Scientist: The target is TPR repeat-containing protein 08 from Orientia tsutsugamushi: MLPLILISRIKYKPDLAEAYMNKGNVLNELGQHQEAIKKFNLAIKYKPGLIAPYIRDILKKLEMQ

The starting nanobody, numbered sequentially along its chain, is: EVQLLESGGGEVQPGGSLRLSCAASGFTISDYIMSWYRQAPGKQREWVSTILPNGSTDYAESVKGRFTISRDNAKNTLYLQMSSLRAEDTAVYYCAKIDPYGGWPISFKASWGQGTLVTVKP

A model of the two together, with the target as the first chain:
Amino acid sequence: MLPLILISRIKYKPDLAEAYMNKGNVLNELGQHQEAIKKFNLAIKYKPGLIAPYIRDILKKLEMQ
Amino acid sequence: EVQLLESGGGEVQPGGSLRLSCAASGFTISDYIMSWYRQAPGKQREWVSTILPNGSTDYAESVKGRFTISRDNAKNTLYLQMSSLRAEDTAVYYCAKIDPYGGWPISFKASWGQGTLVTVKP
Repeated sequence: MLPLILISRIKYKPDLAEAYMNKGNVLNELGQHQEAIKKFNLAIKYKPGLIAPYIRDILKKLEMQ
Repeated sequence: EVQLLESGGGEVQPGGSLRLSCAASGFTISDYIMSWYRQAPGKQREWVSTILPNGSTDYAESVKGRFTISRDNAKNTLYLQMSSLRAEDTAVYYCAKIDPYGGWPISFKASWGQGTLVTVKP
């Protein structure tokens, strides 16, 4: 029964980082870009793994600015 | 308003050490991705090092083992401790606040400081 309990808790409590990402995307759709940035930073703070596979590519692309 | 003020640059002999500082205002430094970049004369800007909000750090291969990124949250200041300096480390060093800018995958943009010059003499 332990796997079922763990699955239920995961499904019933959405990932906090996912919620922040979703809120950021909605804020962008509404044109509230600075508020969207704050939500995206919170998502990264709570789940750094969102960007870990991509972070070096991201940082290298910023060399061109 | 976001402001980043670099300091601590100067002239140094090969093998020497310097500590760069970046005083931040308008945001809490520990909540954001913070990076150091550098630009040698006539060259493209180059990523040097990054610290994530959770404290994880990473370095360009050319500086790994010689440079250490850190921060002092009480002073809201980012640091780059540089040692075993070489002529190829001569550059203007920039502090950067790296912001996610929406979408999936997340796009990013940087806010830059004014830079501080490091010169490693021949």

Colleague: All structures and outcomes here are computed predictions, untested by experiment.

Scientist: Is binding gained or reduced with D99M in the binder's CDR3?

Colleague: Greatly reduced, in the prediction. D99 rests against target I37 and hydrogen-bonds to target N41, whereas the methionine mutant cannot be placed reliably. The site probably suits a short polar group that can reach N41. D99 stays.

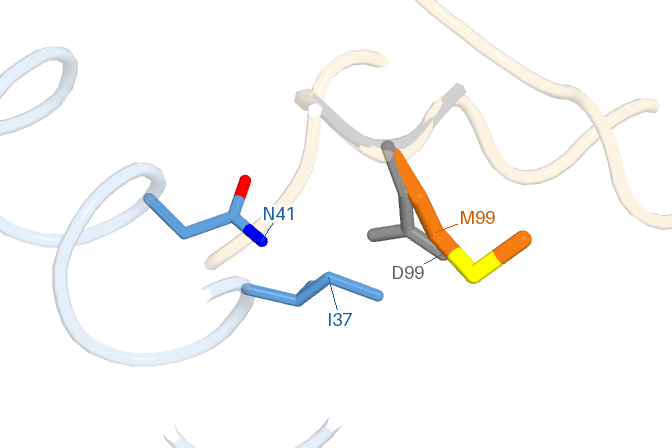
D99M is overlaid on the earlier pose, with the old side chain gray, the new one orange, and target I37 and N41 blue. Dashes in these pictures mark polar contacts in a single prediction; the discussion ignores those that don't recur across predictions.

Scientist: Tell me whether K109I, also in CDR3, binds better or worse than the best design so far.

Colleague: Better, as modelled, so it carries forward. The lysine only grazes target I37, L62 and Q65, and isoleucine makes no consistent contact, so the contacts don't explain the gain.

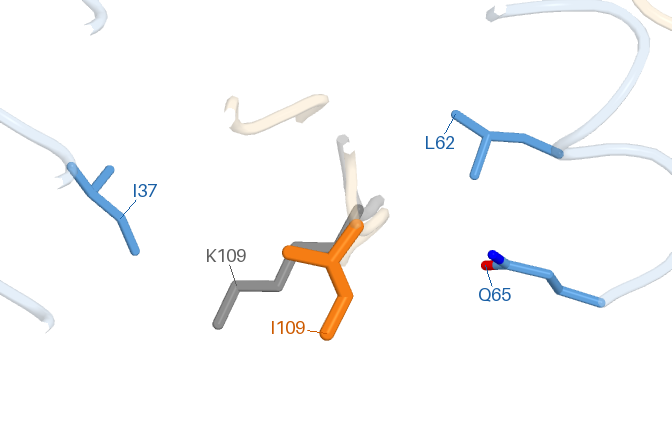
K109I is shown with target I37, L62 and Q65.

Scientist: Can I order Y101L/W104G in CDR3 without worrying about losing binding?

Colleague: Yes, binding is predicted to improve, and both substitutions are kept. Y101 only brushes target I37, while leucine packs against it and hydrogen-bonds through its backbone to target N28. Position 104 has no stable contact just before or after the change. Elsewhere, binder R45 and A110 gain hydrogen bonds to target Q65, and binder P105 meets target Y54. The loop may sit better, but neither substitution can be credited alone.

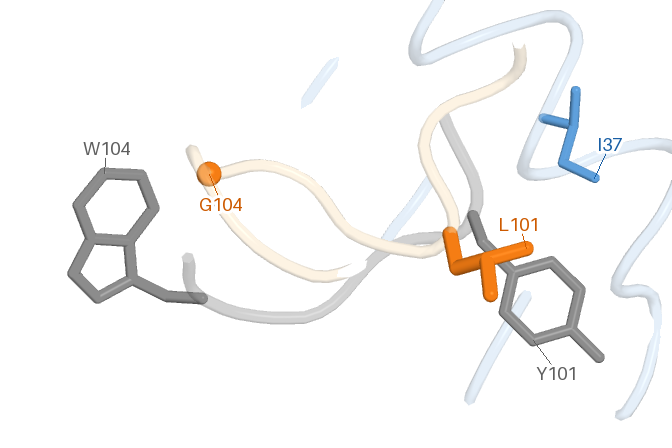
Y101L/W104G is shown with target I37.

Scientist: Does P100M in CDR3 gain or reduce binding?

Colleague: It sharply reduces predicted binding, so P100 stays. Proline sits against target F40, N41 and I44; methionine trades N41 for target M21. Despite some new packing elsewhere, binder R45, I98 and P105 lose their respective contacts with target Q65, L62 and Y54. Proline's rigidity may hold the loop in a useful shape.

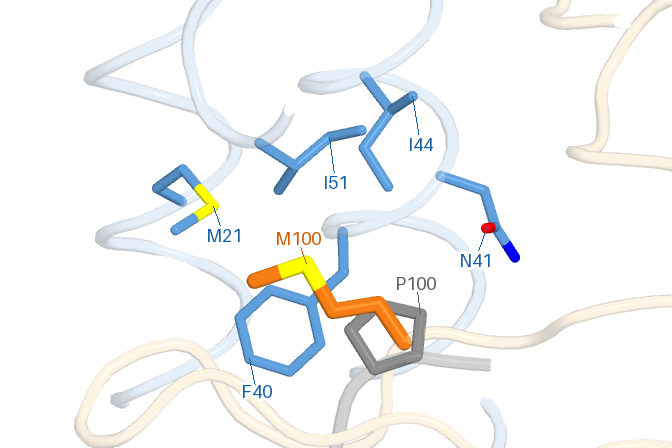
P100M is shown with target M21, F40, N41, I44 and I51.

Scientist: Tell me whether D58Y in CDR2 makes binding better or worse.

Colleague: Far worse, by prediction. D58 forms a salt bridge with target R56, which neutral tyrosine cannot replace. That loss may be why the mutant has no dependable pose. D58 is retained.

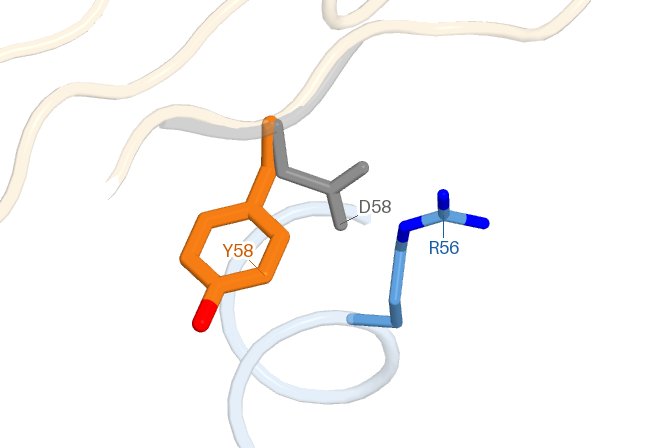
D58Y is overlaid on the earlier pose beside target R56.

Scientist: Can I order D99S in CDR3 and expect to keep binding?

Colleague: No, predicted binding drops steeply. Serine lacks aspartate's hydrogen bond to target N41 and scarcely reaches target I37, and binder L101 loses its bond to target N28. Taken with D99M, this suggests that aspartate's reach and chemistry both matter, so it stays.

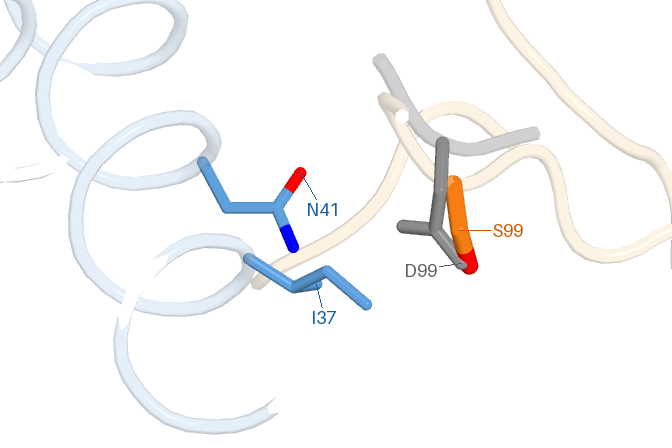
D99S is shown with target I37 and N41.

Scientist: Is binding gained or reduced with I109Y in CDR3?

Colleague: Reduced, as computed, so I109 remains. Both side chains only skim target L62 and Q65, leaving the difference unexplained.

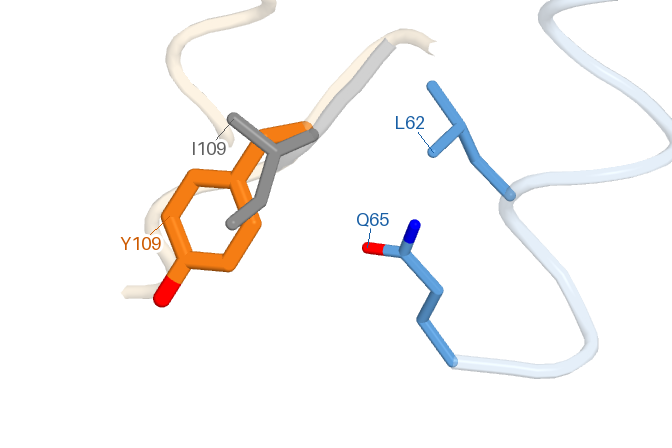
I109Y is shown with target L62 and Q65.

Scientist: Tell me whether Y32H in CDR1 binds better or worse than the best design so far.

Colleague: Neither; predicted binding looks about equal. Tyrosine packs against target N41, while histidine hydrogen-bonds to it, perhaps a fair exchange. Binder P105 also loses contact with target Y54. With no clear gain, Y32 stays.

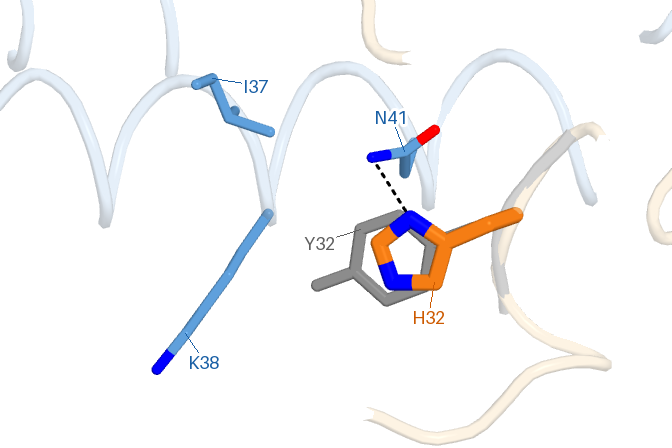
Y32H is shown with target I37, K38 and N41.

Scientist: Can I order I98Q in CDR3 without risking binding?

Colleague: No, binding is expected to fall a long way. I98 lies against target L62, and with glutamine no convincing complex emerges. A polar amide probably suits that hydrophobic neighbour poorly. I98 is kept.

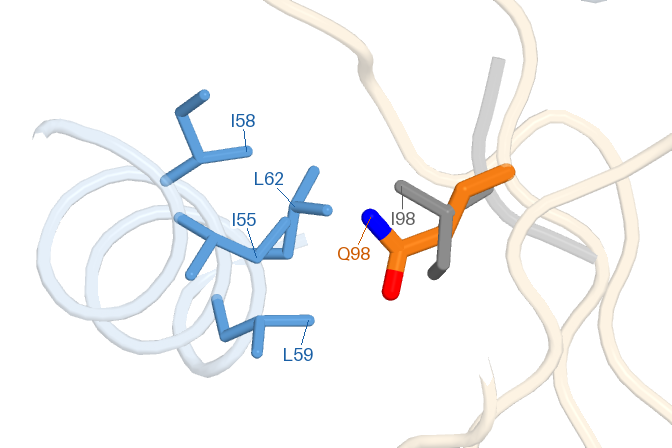
I98Q is overlaid on the earlier pose with target I55, I58, L59 and L62.

Scientist: Is binding gained or reduced with the CDR3 pair P100V/P105Y?

Colleague: Heavily reduced, the prediction says. P100 contacts target F40, N41 and I44, and P105 contacts target Y54, but the mutant's placement is uncertain. Removing two prolines may loosen the loop, though their effects can't be separated here. Both prolines stay.

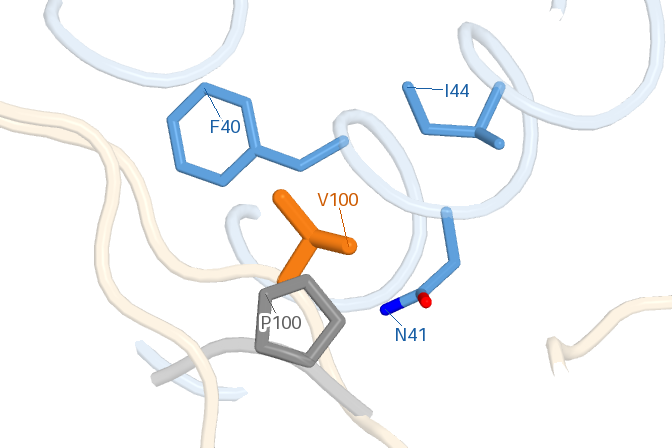
P100V is shown with target F40, N41 and I44.

Scientist: Tell me whether Y32D in CDR1 leaves binding better or worse.

Colleague: Worse, as modelled, so Y32 remains. Aspartate swaps tyrosine's packing against target N41 for a hydrogen bond. Histidine does the same without a penalty, so the cost may come from losing the ring or adding negative charge.

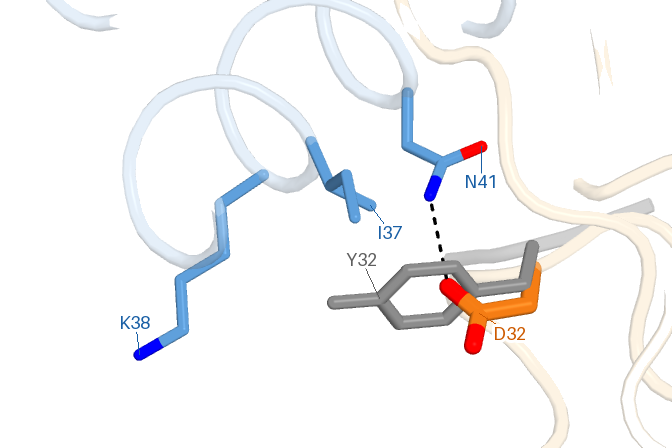
Y32D is shown with target I37, K38 and N41.

Scientist: Can I order S35Y in CDR1 without worrying about binding?

Colleague: No, a large drop is predicted. Serine lightly touches target L59, and the tyrosine mutant finds no reliable pose. There may be too little room for a bulky ring. S35 stays.

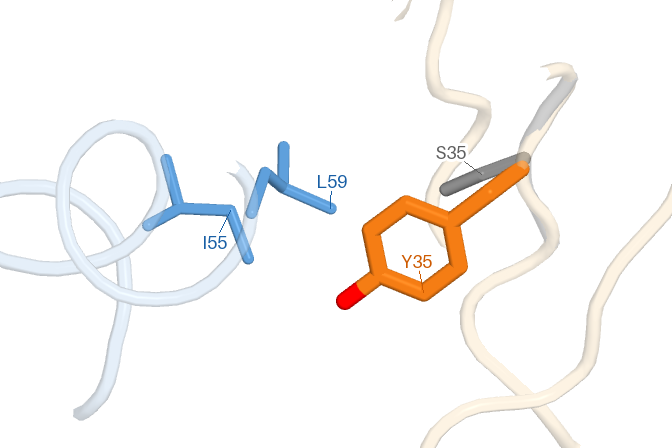
S35Y is overlaid on the earlier pose with target I55 and L59.

Scientist: Does F108H in CDR3 gain or reduce binding?

Colleague: It greatly reduces computed binding. F108 presses against target I58, and its backbone hydrogen-bonds to target Q65. Histidine holds no lasting contact, and the binder shifts, forming some new contacts but breaking the salt bridge from its D31 to target K45. The hydrophobic phenyl ring seems to be an anchor, and it is kept.

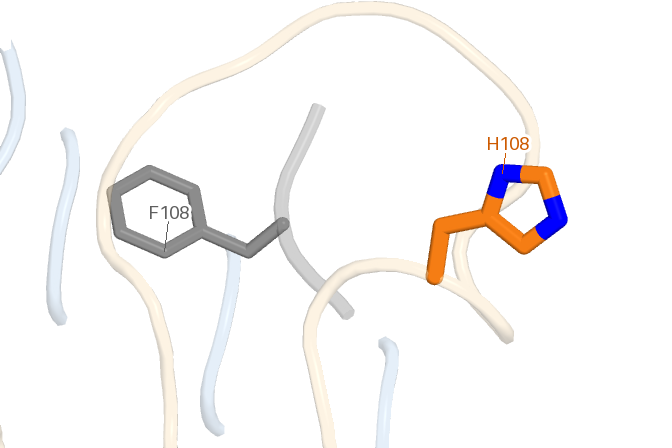
F108H is shown with the old binder overlaid on the new pose and no target residue near enough to draw.

Scientist: Tell me whether D58E/G102I, in CDR2 and CDR3, binds better or worse than the best design so far.

Colleague: Much worse in the prediction, so neither is kept. G102 just grazes target N28 and F40, whereas isoleucine packs against target M21, F40 and Y54 and makes a backbone hydrogen bond to N28. But glutamate, despite its charge, loses the salt bridge to target R56. Binder Y37 and W47 also lose contacts with target E63, as does binder R45 with target Q65. Those losses may outweigh the new packing, and either substitution could be responsible.

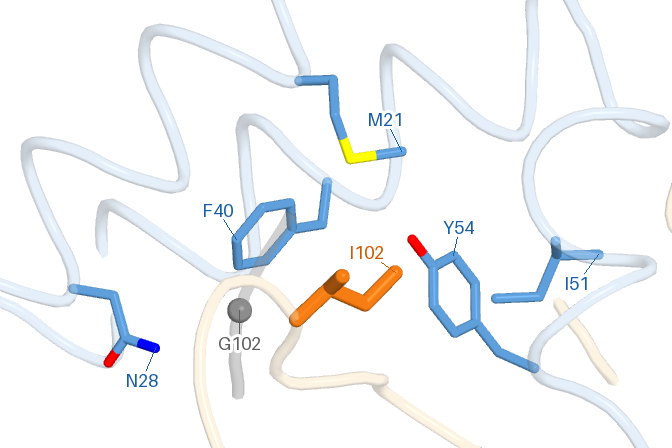
G102I is shown with target M21, N28, F40, I51 and Y54.

Scientist: Can I order D58W in CDR2 without losing binding?

Colleague: No, modelled binding falls sharply, and the mutant has no trustworthy pose. Like tyrosine, tryptophan is bulky and cannot form a salt bridge with target R56, which again suggests that this pairing matters. D58 stays.

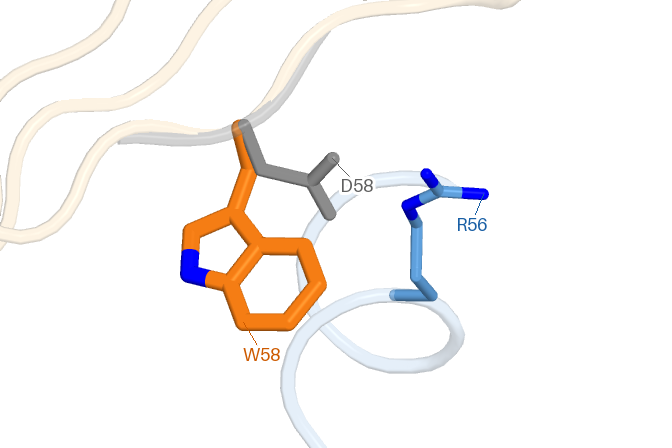
D58W is overlaid on the earlier pose beside target R56.

Scientist: Is binding gained or reduced with G103L in CDR3?

Colleague: Gained, by prediction, so it carries forward. Glycine only skims target M21, N25 and F40, while leucine settles against target M21, F40 and I44, probably covering a hydrophobic patch that glycine leaves open. Binder I106 gains packing with target Y54 and I58, and binder F108 with target I44, although binder P105 leaves Y54.

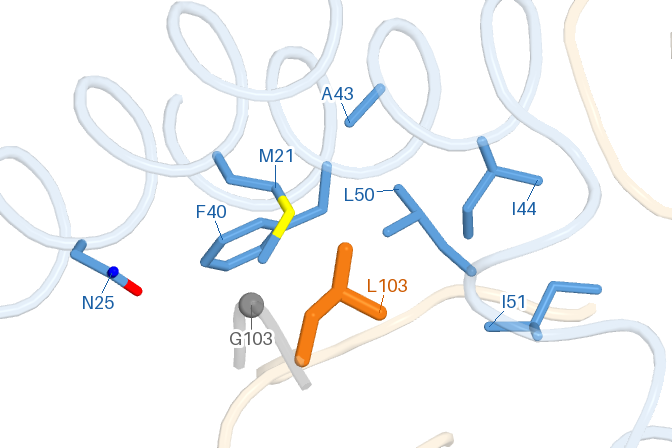
G103L is shown with target M21, N25, F40, A43, I44, L50 and I51.

Scientist: Which design is best overall?

Colleague: The one carrying Y101L/G103L/W104G/K109I. It is predicted to bind far better than the start, with a confidently modelled interface. Its sequence is: EVQLLESGGGEVQPGGSLRLSCAASGFTISDYIMSWYRQAPGKQREWVSTILPNGSTDYAESVKGRFTISRDNAKNTLYLQMSSLRAEDTAVYYCAKIDPLGLGPISFIASWGQGTLVTVKP

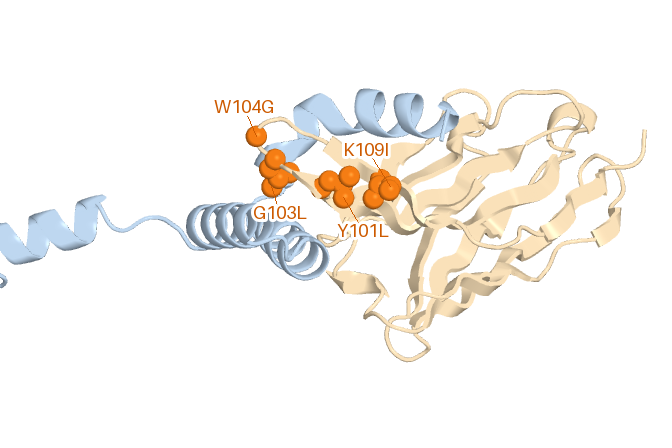
The final complex is shown with the target pale blue, the binder pale orange, and side chains that differ from the start as orange spheres.

Scientist: What does this target want from a binder?

Colleague: The predictions favor hydrophobic CDR3 side chains against its helices. Binder P100 and L103 cover the patch around target F40 and I44, binder I106 and F108 meet target I58, and binder I98 and L101 lie against target L62 and I37, respectively. Leucine at 101 is supported only together with glycine at 104. Isoleucine is preferred to lysine or tyrosine at 109, for unclear reasons.

They also favor two binder aspartates: D58 for the salt bridge to target R56, and D99 for the hydrogen bond to target N41. At binder position 32, tyrosine or histidine does better than aspartate. Framework Y37, R45 and W47 contact the target's C-terminal stretch, and binder D31 pairs with target K45, though no substitution tests these.

The predictions argue against replacing D58, D99 or P100, putting polar side chains at binder positions 98 or 108, and adding a bulky ring at 35.